The target is an ImmA/IrrE family metallo-endopeptidase from Weissella, and the sequence shown may be only one domain of it.

Target sequence: MINDLLREINALDFDHEAVPIDIPAALIPEHKVVVYNPTLVTPYYLTHEIIHIEEQHNRRLFSFNGNDERNPNERIAEDEAIHRLVKHHLSLNGRYNYLDIMMIYGIPAHLEQSVIREMSDITLYAN

The site combines strands and the loop between them. Target residues A26, I28, V33 and V35 offer a greasy strip on the strands, and the loop V19, P20, I21, D22 and I23 runs alongside. D15 and E17 add negative charge, and H31 sits on a nearby helix. The binder is a 64-residue minibinder that meets this surface mainly with its second and third helices.

Starting binder sequence: MSVEEEGERVVEEFLKEHPNKDKRLRKLFVGIIEMLLSKGDELSEEQLRRNLQIVRDTFKERLQ

The two are predicted to dock like this:
Amino acid sequence: MINDLLREINALDFDHEAVPIDIPAALIPEHKVVVYNPTLVTPYYLTHEIIHIEEQHNRRLFSFNGNDERNPNERIAEDEAIHRLVKHHLSLNGRYNYLDIMMIYGIPAHLEQSVIREMSDITLYAN
Amino acid sequence: MSVEEEGERVVEEFLKEHPNKDKRLRKLFVGIIEMLLSKGDELSEEQLRRNLQIVRDTFKERLQ
């Protein structure tokens, strides 16, 4: 999955660079690059950065503000990343367990409730 | 020396050592250092200093 996400970054006209810094992934928008630590990175962190790249391409950030209001955009990006990963996992007939999803895709523990909520929303229809 | 001054010195020394090298790698190096320094509220001074050295060593090796 990591290689597929790196290819997606390239398809969005961004480069990616492996650097063994203590951060799993970071976006440098002015240089059109995602920097990541290949030992620490997870599908969650790359998906999160991809969402920020997509936000720039769709110019939604330009229409909203000219100052730093990243807190609301970070929550939206976190929720969207979790949504995509849960949807992907279930499309592969993955186990119906939010803890497994968090472990497989490397979702940080502080987002546990977001994963539970996303799983509940999807499963209400399937059950 | 403050971590910000250390970062500026790391950039200055790198650019002086590689004045006409691959401009993509030079710009990327500067961009990564600037990104790390912007995370001063998220990383401790010890973490920042460690990461400055990691980036310097990584890019020094790539240019050799």

In this first working design, helix 2 lays L28, I32 and M35 along the strip, while R24 pairs with D15. Helix 3 brings R50 to D22, N51 to I21 and D22, I54 to P20 and I21, and R62 to E17. All structures and outcomes here are computed, not measured: each effect is read from a predicted complex, judged at the interface.

Q: I32, in the middle of helix 2, packs against I28 and V35 of the target. L43, in the loop after that helix, packs against I23. What happens in the I32Q/L43E mutant?

A: Predicted affinity decreases sharply, and the working design stays as it is. The model finds no reliable placement for this mutant, so its new contacts can't be read. A likely reason is that both substitutions put polar or charged groups where the target offers hydrophobic ones, though the pair can't be split.

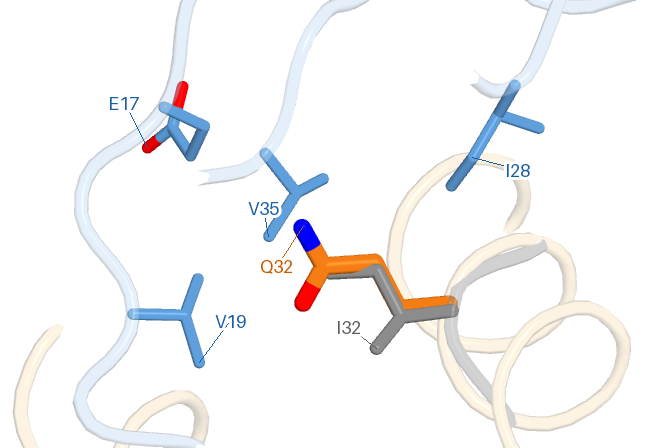
I32Q, with the new side chain in orange, the old one in gray and target residues E17, V19, I28 and V35 in blue, laid onto the earlier design's pose. These views use one predicted model apiece and draw its polar contacts as dashes; the discussion ignores those that don't recur across predictions.

Q: K27 sits on helix 2 at the rim of the interface, only grazing H31 of the target. What does K27D do, swapping a positive charge for a negative one?

A: Predicted affinity is essentially unchanged, so the substitution is not carried forward. D27 still only grazes H31. With so little contact before or after, the charge at this position probably has little to act on.

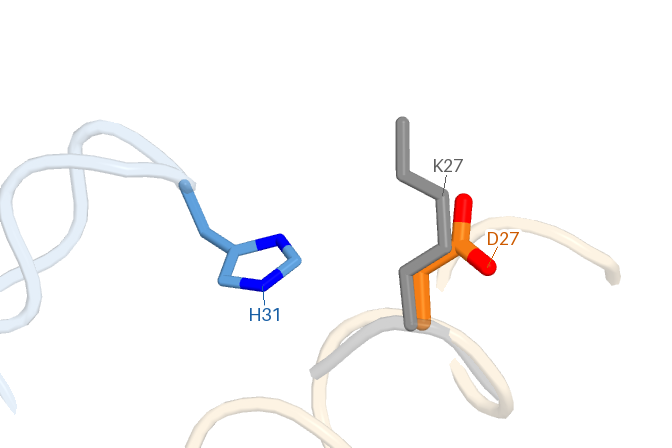
K27D beside target residue H31.

Q: L28 on helix 2 packs against E17 and V33, and G31, one turn further along, lightly touches I28 and H31. How does the L28R/G31A mutant compare?

A: It is predicted to improve binding, and both substitutions enter the working design. R28 keeps the packing on E17 and V33 and adds salt bridges to D15 and E17, while A31 now packs against I28 and H31. Elsewhere, the binder's L36 gains contact with I21 and F59 with E17. A positive side chain suits this acidic patch, which may explain part of the gain, but the share due to each substitution is unknown.

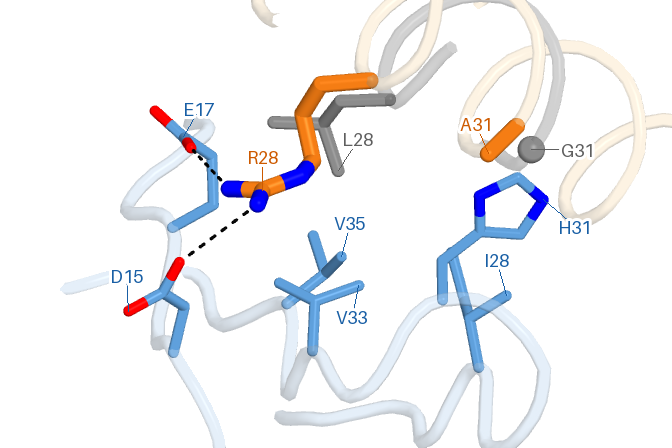
L28R/G31A near target residues D15, E17, I28, H31, V33 and V35.

Q: R28 now forms salt bridges with D15 and E17 and packs on E17 and V33. Can histidine take its place, as R28H?

A: It comes out about level in predicted affinity, and the working design keeps its arginine. H28 packs against D15, E17 and V33 and hydrogen-bonds to E17, and M35 picks up contact with I23. Histidine is polar and aromatic, so it can plausibly serve both the acids and the valine.

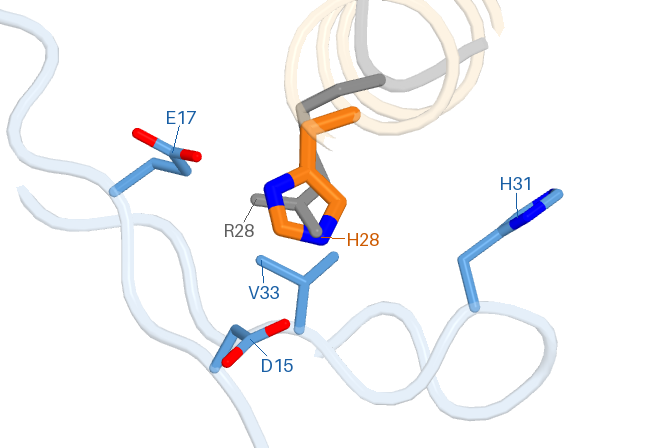
R28H near target residues D15, E17, H31 and V33.

Q: What if the same arginine becomes glutamine, R28Q, which stays polar but gives up the charge that pairs with D15 and E17?

A: This mutant is predicted to impair binding, and it is set aside. Q28 hydrogen-bonds to E17 and packs on it, but contact with D15 and V33 is gone, and F59 no longer reaches E17. Losing the positive charge next to two acids is the likeliest cause.

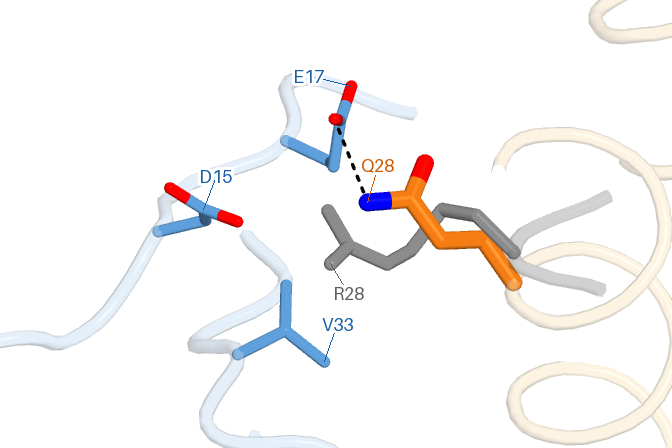
R28Q near target residues D15, E17 and V33.

Q: Consider R28Y together with N51V. R28 bridges D15 and E17, while N51, on helix 3, packs on I21 and D22 and its side chain hydrogen-bonds to the backbone of D22. How does the double mutant fare?

A: Predicted affinity falls steeply, and the working design stands. The model gives no dependable pose, so there are no new contacts to interpret. Tyrosine lacks arginine's charge and valine's side chain can't hydrogen-bond, so either loss could contribute; this mutant can't say which matters more.

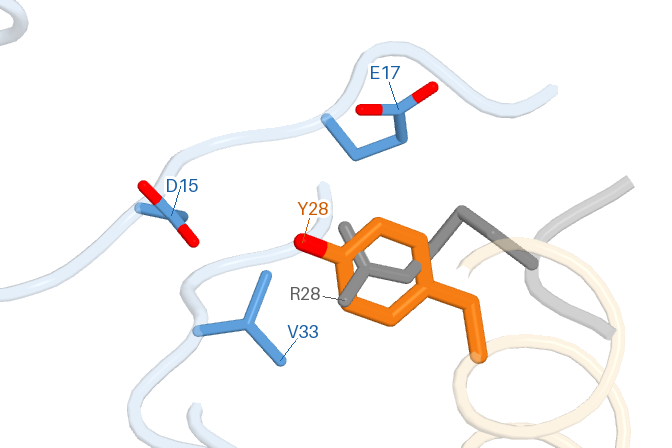
R28Y near target residues D15, E17 and V33.

Q: R28L/N51S returns leucine to position 28 and puts a smaller polar residue at 51. The groups at stake are the same: the salt bridges to D15 and E17, and the contacts with I21 and D22. Does the mutant hold up?

A: It is predicted to impair binding, so neither substitution is kept. L28 still packs on E17 and V33 but has no salt bridges. S51 keeps the hydrogen bond to the backbone of D22 and the packing on I21, but no longer packs on D22, and F59 loses E17. The missing charge pairs are a plausible cause, though N51S may share the blame.

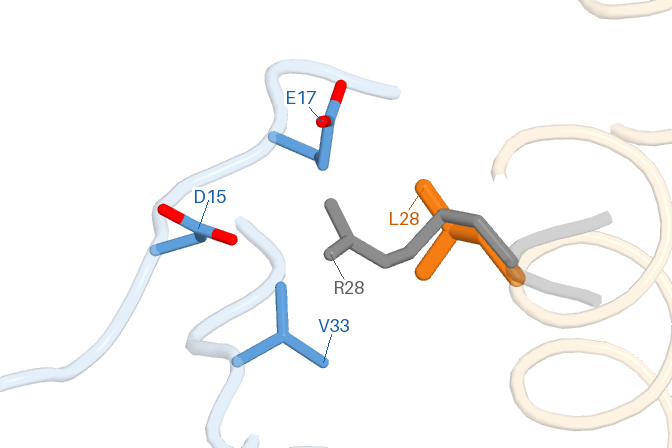
R28L near target residues D15, E17 and V33.

Q: I32 currently packs on V35. Methionine is also hydrophobic, but longer and more flexible. What does I32M do on its own?

A: Predicted affinity drops heavily, and isoleucine stays. Yet M32 touches more of the target than I32 did: E17, V19 and V35. Contacts are lost elsewhere, between L36 and I21 and between F59 and E17. These changes don't fully explain so large a drop; perhaps the longer side chain fits poorly among its neighbours.

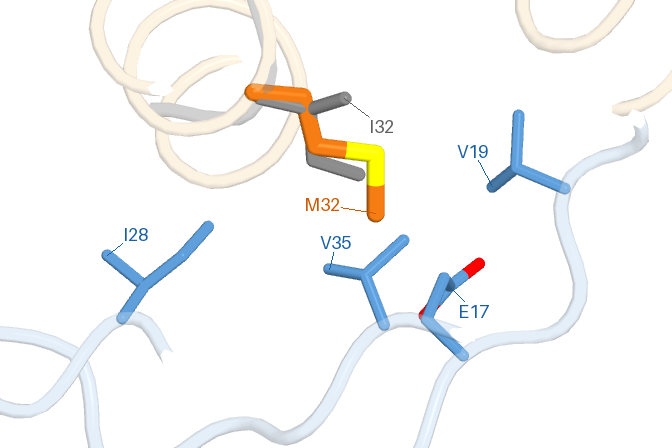
I32M near target residues E17, V19, I28 and V35.

Q: R24, early in helix 2, forms a salt bridge with D15, and L36, further along, packs on I21. What follows from R24E/L36Y?

A: A large predicted loss of affinity, so the working design is unchanged. No trustworthy pose emerges, leaving the new contacts unknown. Glutamate facing D15 would set like charges against each other, which probably hurts, but the bulkier tyrosine could matter too.

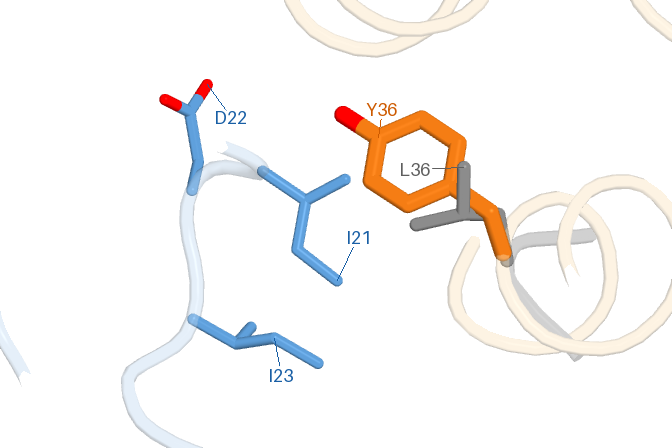
L36Y near target residues I21, D22 and I23.

Q: N51 packs on I21 and D22 and hydrogen-bonds to the backbone of D22. What does N51I do alone, trading that polar group for a hydrophobic one?

A: It is predicted to impair binding severely, and asparagine remains. Again the model offers no confident placement. Because this is a single substitution, the loss belongs to position 51: isoleucine's side chain can't hydrogen-bond, which is the likely problem.

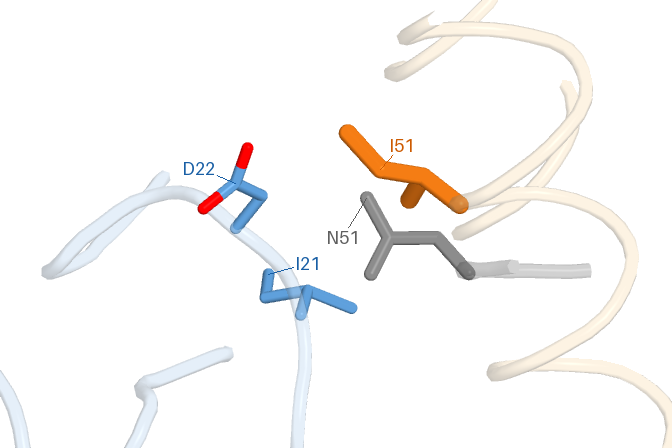
N51I near target residues I21 and D22.

Q: L36 packs on I21. L36V keeps the side chain hydrophobic but makes it smaller. Does the shorter reach matter?

A: Predicted affinity increases, and V36 joins R28 and A31 in the working design. V36 itself has no steady contact with the target. Instead, I32 gains E17 and M35 gains V35, while F59 loses E17. The smaller side chain may let its neighbours settle better, an indirect benefit that the contacts suggest but don't prove.

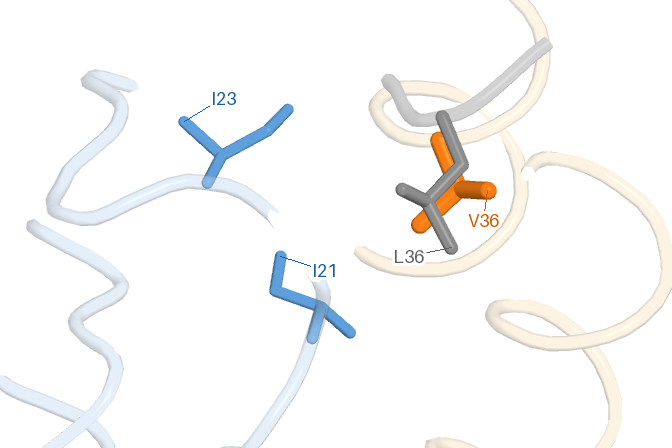
L36V near target residues I21 and I23.

Q: On helix 3, E45 has no steady contact with the target, and T58 packs on V19. What does E45D/T58V change?

A: Very little: predicted affinity holds steady, and the working design is kept. D45 still makes no steady contact, and V58 lightly touches A18, V19 and P20. Both swaps are conservative, in charge at 45 and in size at 58, which fits the flat result.

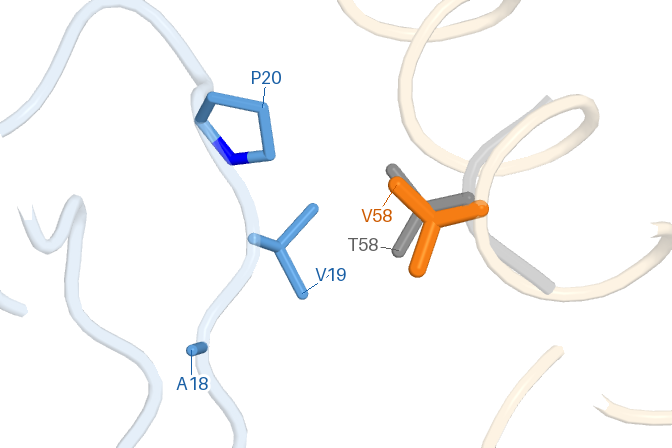
T58V near target residues A18, V19 and P20.

Q: M35 packs on A26, I28 and V35, in the heart of the greasy strip, and Q47 on helix 3 just brushes D22. How does M35I/Q47N perform?

A: Predicted affinity decreases by a large margin, so the mutant is dropped. I35 keeps A26 and I28 but loses V35; N47 still only brushes D22. N51 gains a hydrogen bond to D22, but I32 loses E17 and L43 loses I23. Isoleucine's shorter reach may be involved, though the pair leaves that unproven.

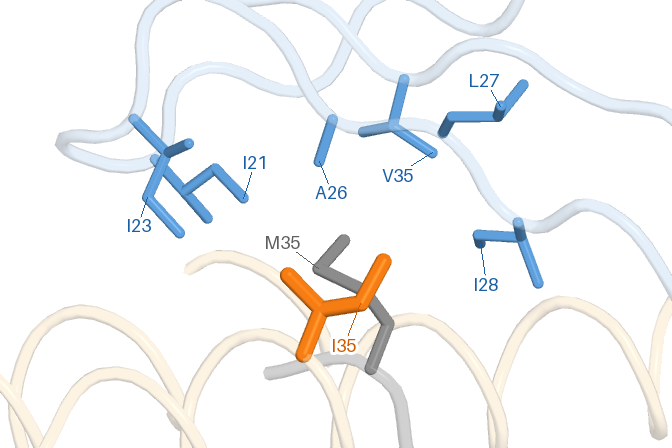
M35I near target residues I21, I23, A26, L27, I28 and V35.

Q: N51S/T58V alters two helix 3 positions: N51, with its contacts to I21 and D22, and T58, which packs on V19. What becomes of the pair?

A: The mutant is predicted to bind about as well as the working design, which stays in place. S51 keeps the packing on I21 and the hydrogen bond to the backbone of D22, and V58 grazes A18, V19 and P20. M35 gains I23 and Q47 gains D22, while K39 loses I23 and R62 loses its hydrogen bond to the backbone of A18. Serine probably serves because it can still hydrogen-bond.

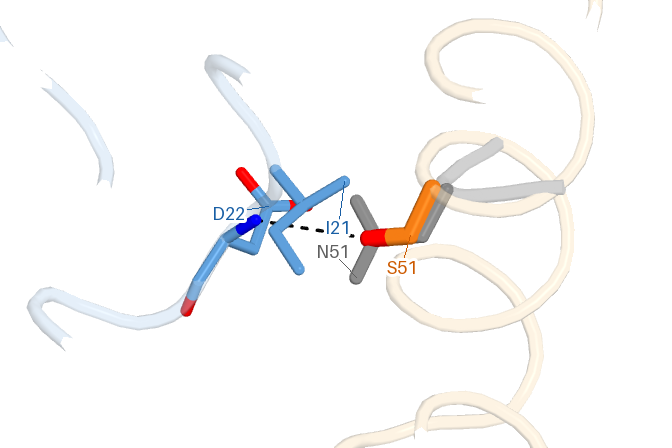
N51S near target residues I21 and D22.

Q: K27P/M35Q puts proline into helix 2 at the rim, near H31, and a polar side chain where M35 meets A26, I28 and V35. What is the effect?

A: Binding is predicted to be badly impaired, and both substitutions are rejected. P27 still grazes H31, and Q35 still packs on A26 and I28 but loses V35. Proline tends to disrupt helices, and glutamine suits a hydrophobic strip poorly; either or both may be responsible.

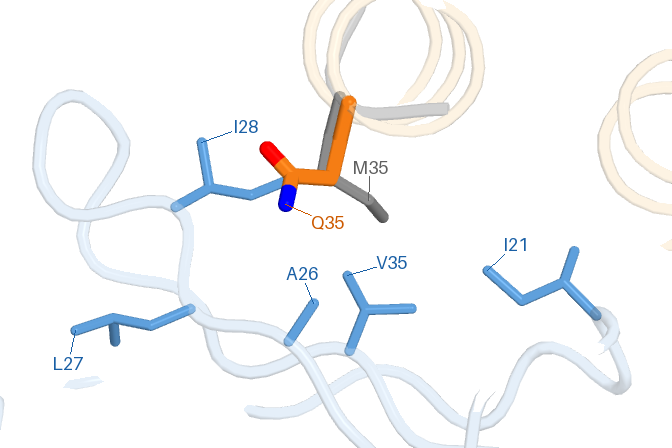
M35Q near target residues I21, A26, L27, I28 and V35.

Q: I32 packs on E17 and V35, and R62, near the end of helix 3, forms a salt bridge with E17 and hydrogen-bonds to the backbone of A18. What does putting phenylalanine at both, I32F/R62F, achieve?

A: Predicted affinity plunges, and the working design survives intact. F32 packs on I28, V33 and V35, but F62 barely meets E17. R28 turns toward H31, losing its salt bridge with D15 and its packing on E17 and V33, though N51 gains a hydrogen bond to D22. The lost charge pairs probably outweigh the added aromatic packing, with the two substitutions' shares unknown.

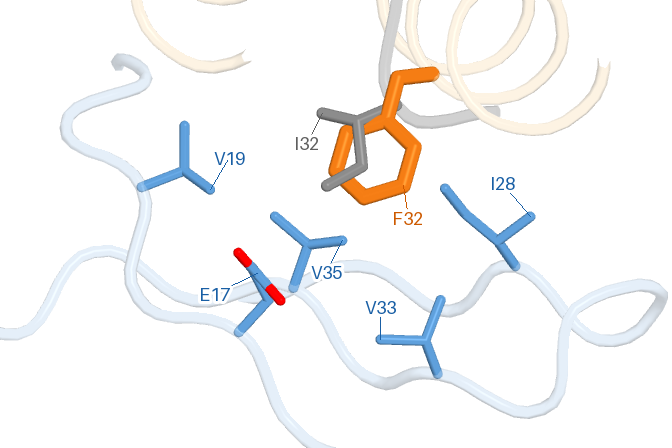
I32F near target residues E17, V19, I28, V33 and V35.

Q: R28Q returns, now with I54S. R28 pairs with D15 and E17 and packs on both and on V33; I54, on helix 3, packs on P20 and I21. Where does this mutant land?

A: Far below the working design in predicted affinity. Q28 keeps only E17, by a hydrogen bond and packing, and S54 keeps P20 but loses I21. N51 gains a hydrogen bond to D22 and V55 gains V19, without rescuing the mutant. Less charge near the acids and less hydrophobic surface near the loop both fit the result.

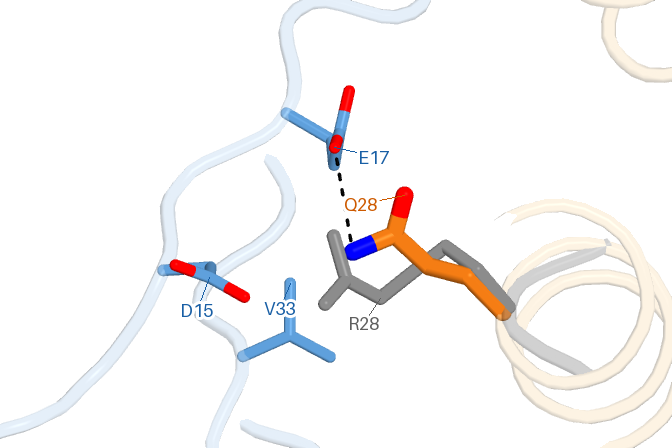
R28Q near target residues D15, E17 and V33.

The best design overall is therefore the start plus L28R, G31A and L36V, with a plain predicted gain over the starting binder.

Final binder sequence: MSVEEEGERVVEEFLKEHPNKDKRLRKRFVAIIEMVLSKGDELSEEQLRRNLQIVRDTFKERLQ

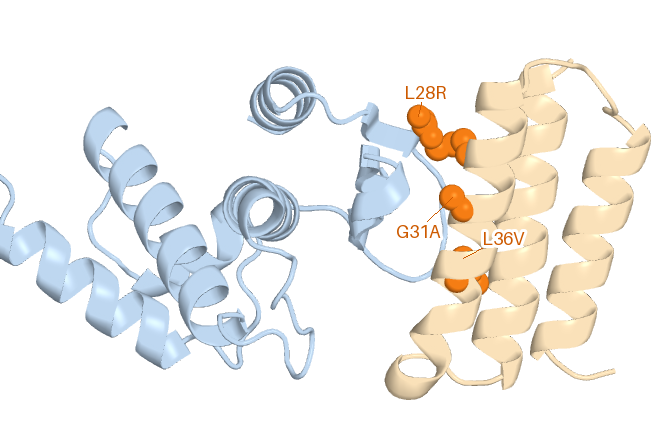
The whole final complex, with the target in pale blue, the binder in pale orange and the side chains that differ from the start as orange spheres.

What does this target want from a binder? The predictions favor positive charge opposite its acids. Binder R28 serves D15 and E17; histidine is about as good there, while glutamine alone is worse. R24 by D15, R50 by D22 and R62 by E17 follow the same logic, though R50 is never varied and the other two change only alongside another residue.

Along the strip of A26, I28, V33 and V35, the predictions favor hydrophobic side chains of the right shape. I32 is demanding: even methionine alone costs a lot. M35 looks similar, though both of its replacements come in pairs. I54 and L43 also appear best left hydrophobic, on paired evidence only.

At position 51, facing I21 and D22, a small polar side chain that can hydrogen-bond to the backbone of D22 is favored: asparagine works, serine appears tolerable, and isoleucine is heavily penalized. Position 36 prefers valine to leucine even without steady contact, so fit among neighbours may count as much as touch. Positions 27 and 58 accept some change, but proline at 27 is a risk. The things to avoid are negative charge facing D15, polar groups on the greasy strip, and the assumption that more contacts always mean tighter predicted binding.